# Reading the surface of HypA with a minibinder

Let us begin on the surface our binder covers. On the hydrogenase maturation factor HypA from Methanosarcina barkeri, it takes in the start of the chain, the helix that follows and another helical stretch farther along, with a mix of hydrophobic, polar and acidic side chains.

The target sequence: MHELSIACEIFEQVMSTAKEHGATEVKHVTLQMGRLSHTNPEQLSFCFNVLADESIAKDADLIVEMIPPSLECECGYKGAVDEKKIRENCEFESELLAYAAVMECPVCGKPAQLTGGRELIIKSIEIETENQD

The starting design, a 92-residue minibinder: GASFSMELQVRRERIGGYVELEIIIILEIIDENGNRERYVLGMLEPLKFEPTRDLDDLQNGVHTYEFESLEDAKRFLRNLLFRVLRARRASQ

Here is the predicted structure of the unmutated complex.
């Protein structure tokens, strides 16, 4: 559980970047988050909106795009994890790592390895500026 | 009707010339229709900072608060988060 730390970090970066570009308002902030990050996007969004109140980001939409982890195999295969199989075998995200340890490569049938899924990326910040003179 | 409650779980330790602080915030919101929203906000790792008066009121233990409105709860939470943000900046 680290939504508070992440929300603070994102808010600081958004405000710093917006101010560097002369923003008078922040409209949208788009995040990419890995499914293995152990972060609830709804709780993160709530925390960000609380921080942003009474700032130029007070009306910003925080858009969270979840990125699934990938499977990699020594045979060269790299592909997204099948979410249908995840839902059938995992009730919680904490079980995902255990389930992934037994996943097989769809090409060669050997055990595959789980990669990625821990991203936290500010994809874009949409702002308004006073550049209308 | 609606209810708005918050619990702060605070772990505070003095280590040499520094303070380590960890806070877990549990906010429960029950709207006018009885729908329940619950937020559990935590830290990845404790904050480490030089003693400051800004956070002296956050002692070890569980602190509970009830609010008359969502706006009051949000204002309290926002002020708390900014105090944490200031302490985090000073520790960097």

Every structure and binding effect here is inferred by computation, not observed. The binder meets HypA with its second and third strands and its second helix. Edits are always to the binder, and each variant is built on, and compared with, the best design so far.

## 1. Leu27 to Ala

We start on the second strand, editing Leu27 to Ala. The leucine rests against the target's Phe46. The predicted effect is positive, and we keep the edit. Alanine makes no lasting contact, but the binder's Leu41 now reaches Phe46, and binder Glu45 and Arg78 gain hydrogen bonds, while a few packing contacts fade. The smaller side chain may let the interface resettle.

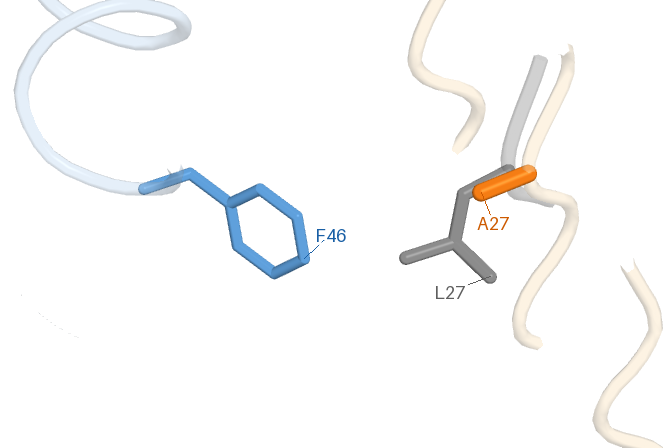
Leu27 to Ala beside target Phe46, with the old side chain gray, the new one orange and target residues blue. Each close-up shows one of several predicted models, with close polar atoms joined by dashes; the text follows the consensus of the predictions, so the two can differ.

## 2. Glu22 to Met, Leu41 to Lys, Arg88 to Glu

Of these three binder residues, Glu22 has no regular partner, Leu41 lies against target Leu4, Gln43, Phe46 and Cys47, and Arg88 forms a salt bridge with target Glu9. This variant is expected to be a much weaker binder, and it cannot be placed reliably. Burying a lysine could be costly, as could turning an acid toward an acid, but we cannot separate the two.

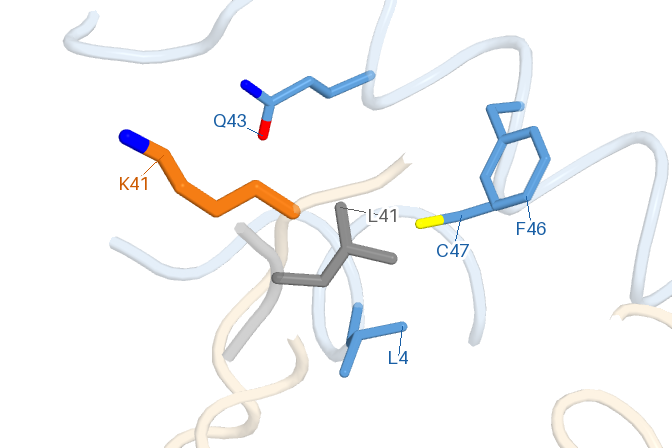
Leu41 to Lys, overlaid on the earlier pose, with target Leu4, Gln43, Phe46 and Cys47.

## 3. Val40 to Arg, Gly42 to Lys, Phe82 to His

Here Val40 brushes target Glu3 and Gln43, Gly42 bonds backbone to backbone with target Leu4, and Phe82 covers target Phe11 and Leu51. The predicted effect is strongly negative. His82 keeps its partners, but Arg40 and Lys42 only graze HypA, and the backbone bond disappears. Disturbed pairing along the third strand is a plausible cause.

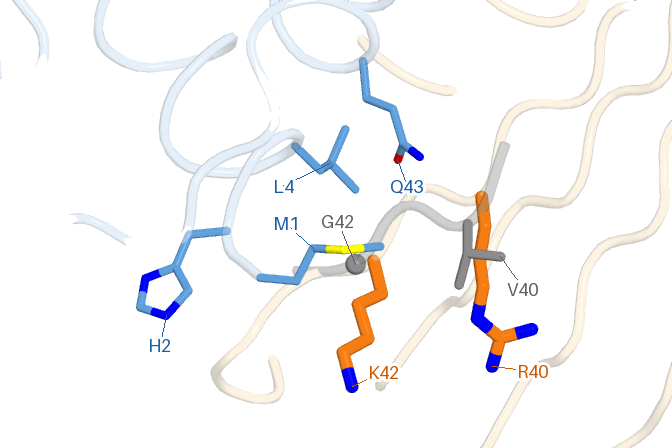
Gly42 to Lys and Val40 to Arg near target Met1, His2, Leu4 and Gln43.

## 4. Leu41 to Trp

Now we enlarge Leu41 to Trp, amid target Leu4, Gln43, Phe46 and Cys47. We expect a far weaker binder, and no dependable complex emerges. Tryptophan is hydrophobic too, so its bulk is the likely trouble.

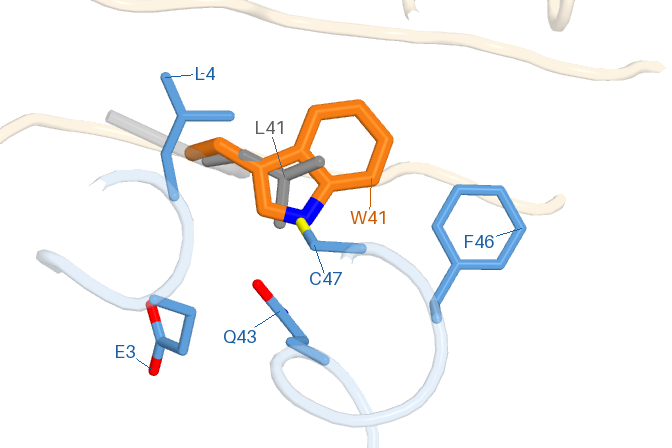
Leu41 to Trp among target Glu3, Leu4, Gln43, Phe46 and Cys47.

## 5. Ile25 to Val

Ile25 to Val trims one carbon from a second-strand residue touching the target's Leu4. This is expected to be a stronger binder, and it becomes the best design so far. Valine still touches Leu4, while binder Gly42 and Leu44 gain backbone hydrogen bonds to target Glu3 and Ser5. Perhaps the trim lets the neighboring strand sit closer.

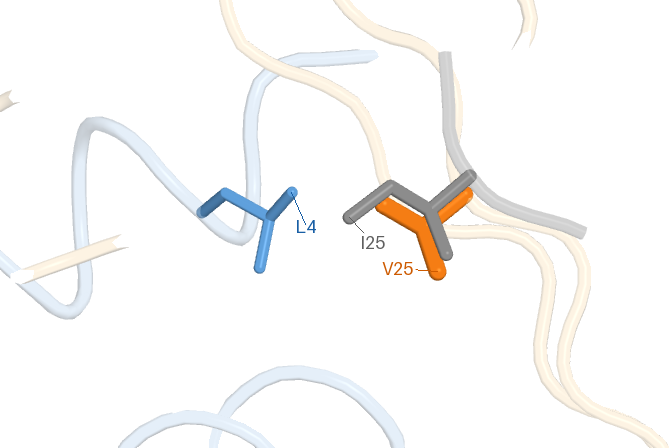
Ile25 to Val next to target Leu4.

## 6. Arg78 to Phe

Over on the binder's helix, Arg78 lies along target Val50, Leu51 and Asp53, hydrogen bonding to the backbone of the latter two. With phenylalanine there, the predicted effect is sharply negative, and the binder's position becomes uncertain. The ring cannot supply those bonds, which probably matters.

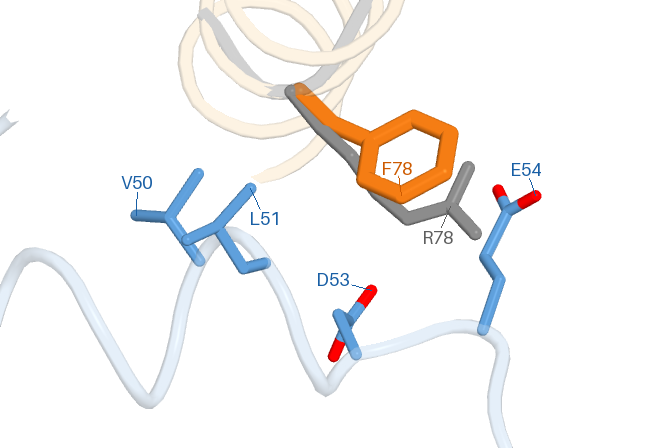
Arg78 to Phe with target Val50, Leu51, Asp53 and Glu54.

## 7. Gly42 to Ser, Leu44 to Gln, Leu85 to Gln

Three polar side chains arrive together. Beforehand, Gly42 pairs with the target backbone at Glu3 and Leu4, Leu44 meets target His2 and Ser5, and Leu85 leans on target Cys8 and Glu12. A much weaker binder is expected, with no convincing placement. Crowded backbone pairing or lost hydrophobic packing could each contribute.

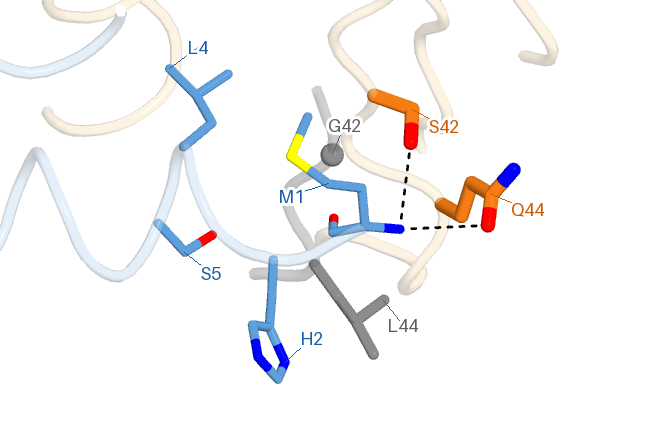
Gly42 to Ser and Leu44 to Gln near target Met1, His2, Leu4 and Ser5.

## 8. Tyr39 to Lys, Leu44 to His, Glu45 to Gln

These edits all fall on the third strand. Tyr39 touches target Gln43 and Phe46, Leu44 touches target His2, and both Leu44 and Glu45 hydrogen bond to target Ser5. The predicted effect is negative, and large. Lys39 retains only Phe46, His44 makes glancing contact, and Gln45 loses its hold. The strand seems to loosen at several points.

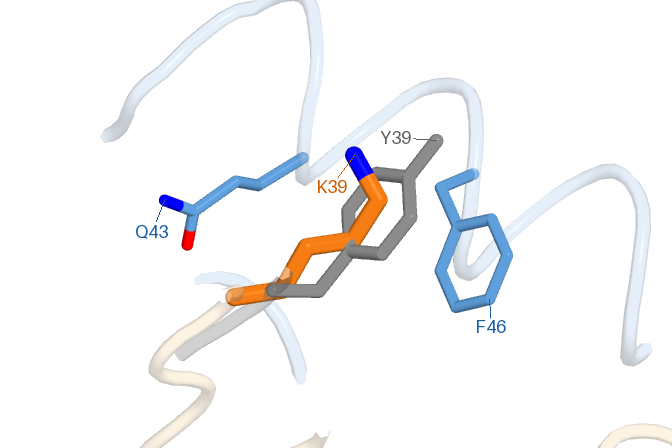
Tyr39 to Lys beside target Gln43 and Phe46.

## 9. Leu81 to Arg

Consider Leu81 to Arg, where the binder's helix nestles against target Leu4, Cys8 and Leu51. The variant is expected to be a far weaker binder, and its docking is unresolved. Presumably this hydrophobic patch cannot accommodate a long, charged side chain.

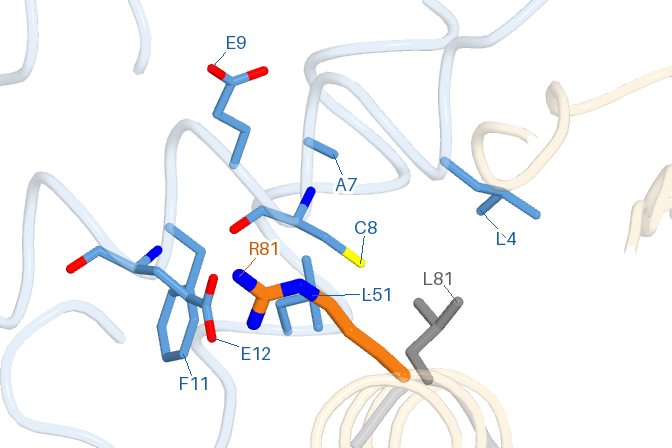
Leu81 to Arg, overlaid on the earlier pose, with target residues including Leu4, Cys8 and Leu51.

## 10. Tyr39 to Lys

Next comes Tyr39 to Lys alone, replacing the ring that meets target Gln43 and Phe46. The predicted effect is strongly negative, leaving no trustworthy arrangement of the pair. So this edit suffices without its earlier companions, possibly because a charge sits poorly beside Phe46.

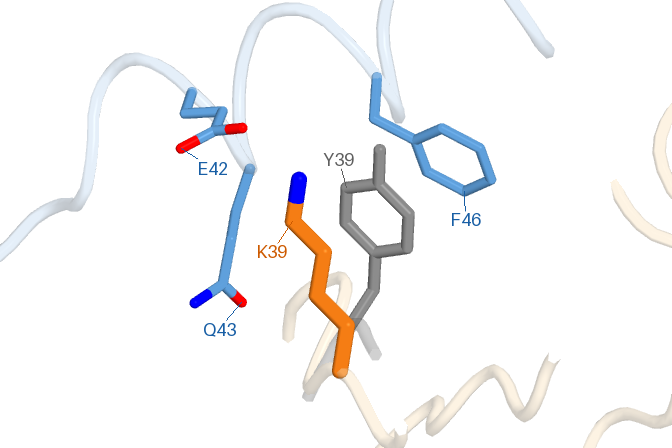
Tyr39 to Lys, overlaid on the earlier pose, with target Glu42, Gln43 and Phe46.

## 11. Gly42 to Tyr

Gly42 to Tyr adds a ring where the binder's backbone pairs with target Glu3 and Leu4. We expect a much weaker binder, and get no reliable structure. Together with the lysine and serine variants, this suggests that the pairing leaves little room for any side chain.

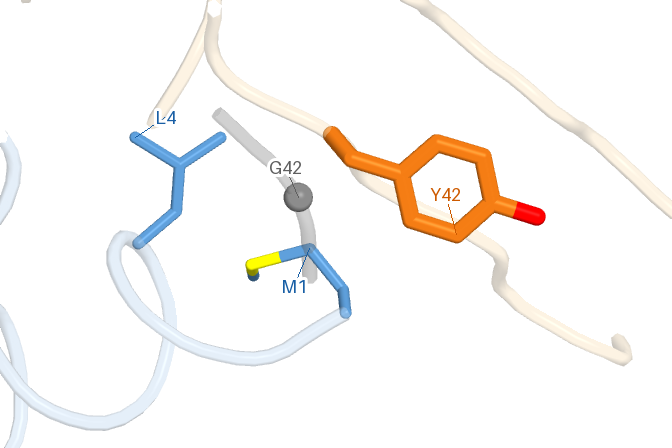
Gly42 to Tyr near target Met1 and Leu4.

## 12. Leu41 to Tyr

We return to the pocket of target Leu4, Gln43, Phe46 and Cys47 with Leu41 to Tyr. The predicted effect is heavily negative. Tyrosine holds only Phe46 and Cys47, while binder Tyr39 loses its packing and binder Leu44 its backbone bond. Like tryptophan, it appears too large.

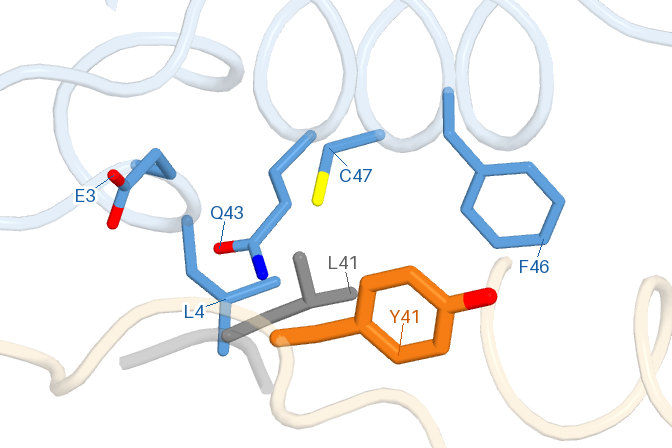
Leu41 to Tyr among target Glu3, Leu4, Gln43, Phe46 and Cys47.

## 13. Met43 to Val

Met43 to Val shortens a third-strand side chain lying against target Leu4 and Ser5. A far weaker binder is expected, with no clear way of docking. Valine generally suits strands, but it may lack methionine's reach and flexibility.

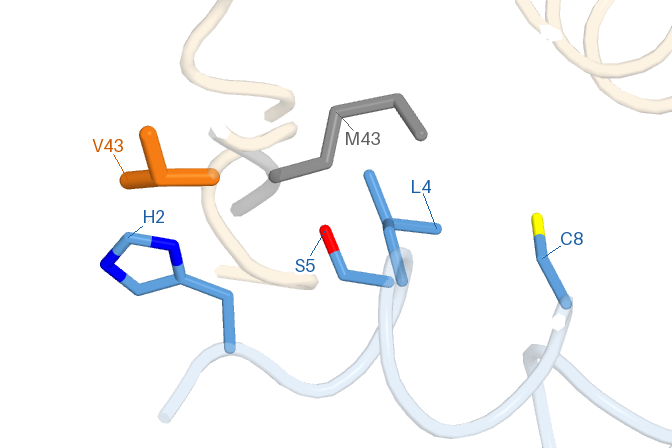
Met43 to Val with target His2, Leu4, Ser5 and Cys8.

## 14. Leu44 to Ser

One step along, we edit Leu44 to Ser. The leucine rests on target His2 and makes a backbone hydrogen bond with target Ser5. The predicted effect is about neutral, and leucine stays. Serine merely skims Ser5, so the contacts at this position seem dispensable.

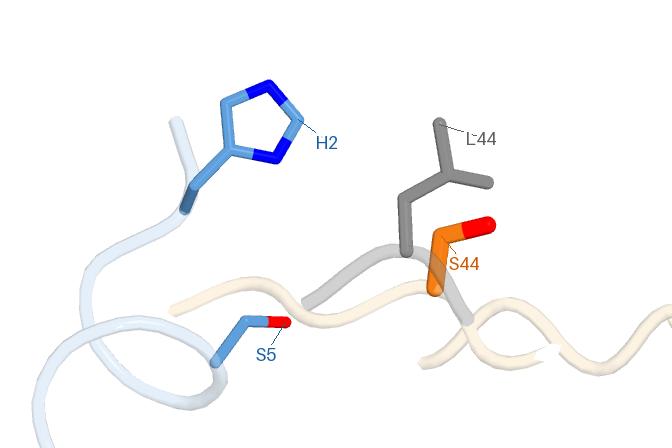
Leu44 to Ser beside target His2 and Ser5.

## 15. Arg88 to Ile

Arg88 to Ile replaces a helix residue whose salt bridge now goes to target Glu12. This variant is expected to be a much weaker binder. Isoleucine finds no steady partner, and binder Val25 and Glu45 lose contacts too. Positive charge probably helps seat the helix on this acidic stretch.

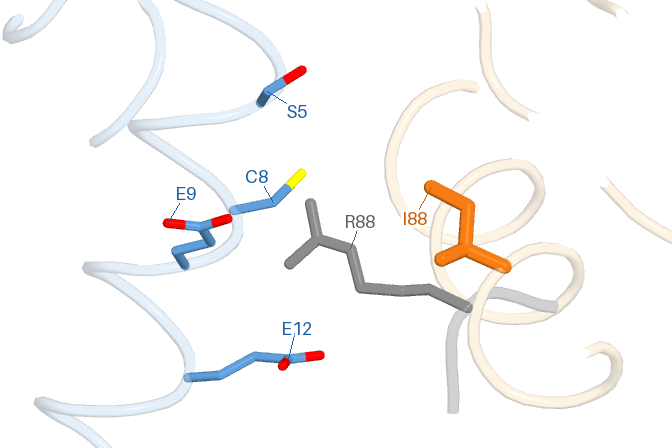
Arg88 to Ile with target Ser5, Cys8, Glu9 and Glu12.

## 16. Ala2 to Pro, Pro46 to Ile, Leu85 to Met

Neither Ala2, in a loop, nor Pro46, on the third strand, consistently touches HypA, whereas Leu85 meets target Cys8 and Glu12. The predicted effect is negative. Methionine preserves both contacts, but binder Tyr39 lets go of target Gln43 and Phe46, and binder Leu41 also loses Gln43. The strand may shift, though we cannot say which edit moves it.

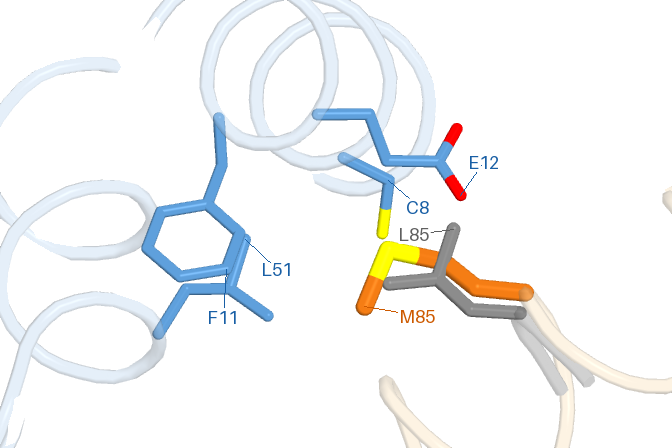
Leu85 to Met near target Cys8, Phe11, Glu12 and Leu51.

## 17. Gly17 to Asp, Val40 to Pro, Leu85 to Met

Leu85 to Met, beside target Cys8 and Glu12, now has different company. Gly17 sits in a loop without a regular partner, while Val40 touches target Met1 and makes a backbone bond with target Gln43. The predicted effect is positive, and all three edits stay. Met85 additionally reaches target Leu51, Pro40 just brushes Gln43, Asp17 remains unengaged, and binder Tyr39 and Lys74 lose their packing. The added methionine contact may help, but the contacts do not clearly explain the gain, and no edit earns sole credit.

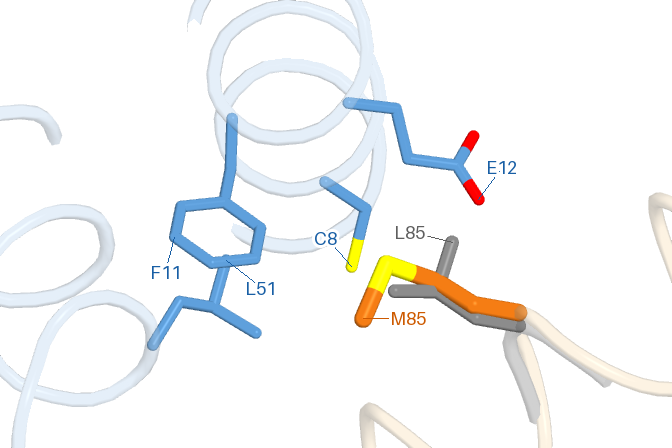
Leu85 to Met with target Cys8, Phe11, Glu12 and Leu51.

## What HypA asks of a binder

That last variant is our best overall, and it is expected to be a far stronger binder than the start. It carries Gly17 to Asp, Ile25 to Val, Leu27 to Ala, Val40 to Pro and Leu85 to Met.

Its sequence: GASFSMELQVRRERIGDYVELEIIVIAEIIDENGNRERYPLGMLEPLKFEPTRDLDDLQNGVHTYEFESLEDAKRFLRNLLFRVMRARRASQ

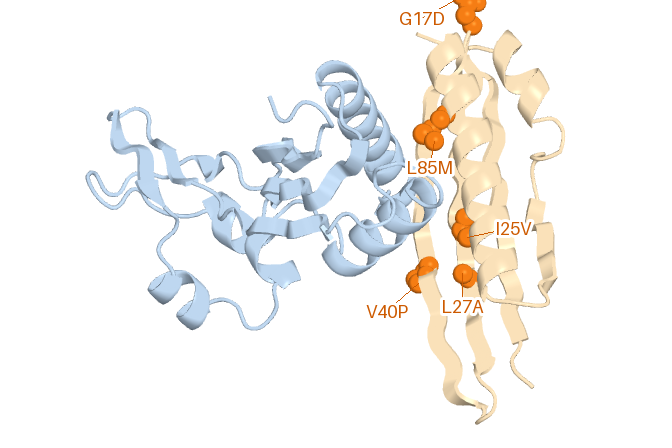
The final complex, with HypA pale blue, the binder pale orange and side chains that differ from the start as orange spheres.

The predictions favor a strand paired closely with the start of HypA's chain. That means glycine at binder position 42, leucine filling the pocket at 41 and methionine at 43, supported by small hydrophobic residues at 25 and 27. Position 44 is more forgiving.

On the binder's helix, they favor hydrophobic side chains at 81, 82 and 85, over target Leu4, Cys8, Phe11 and Leu51. Arginines flank this patch, with 78 bonding to the target backbone, and 88 and 89 pairing with target Glu12. They argue against a side chain at binder position 42, large rings at 41, positive charge at 39 or 81, and trading the arginine at 78 or 88 for a hydrophobic residue.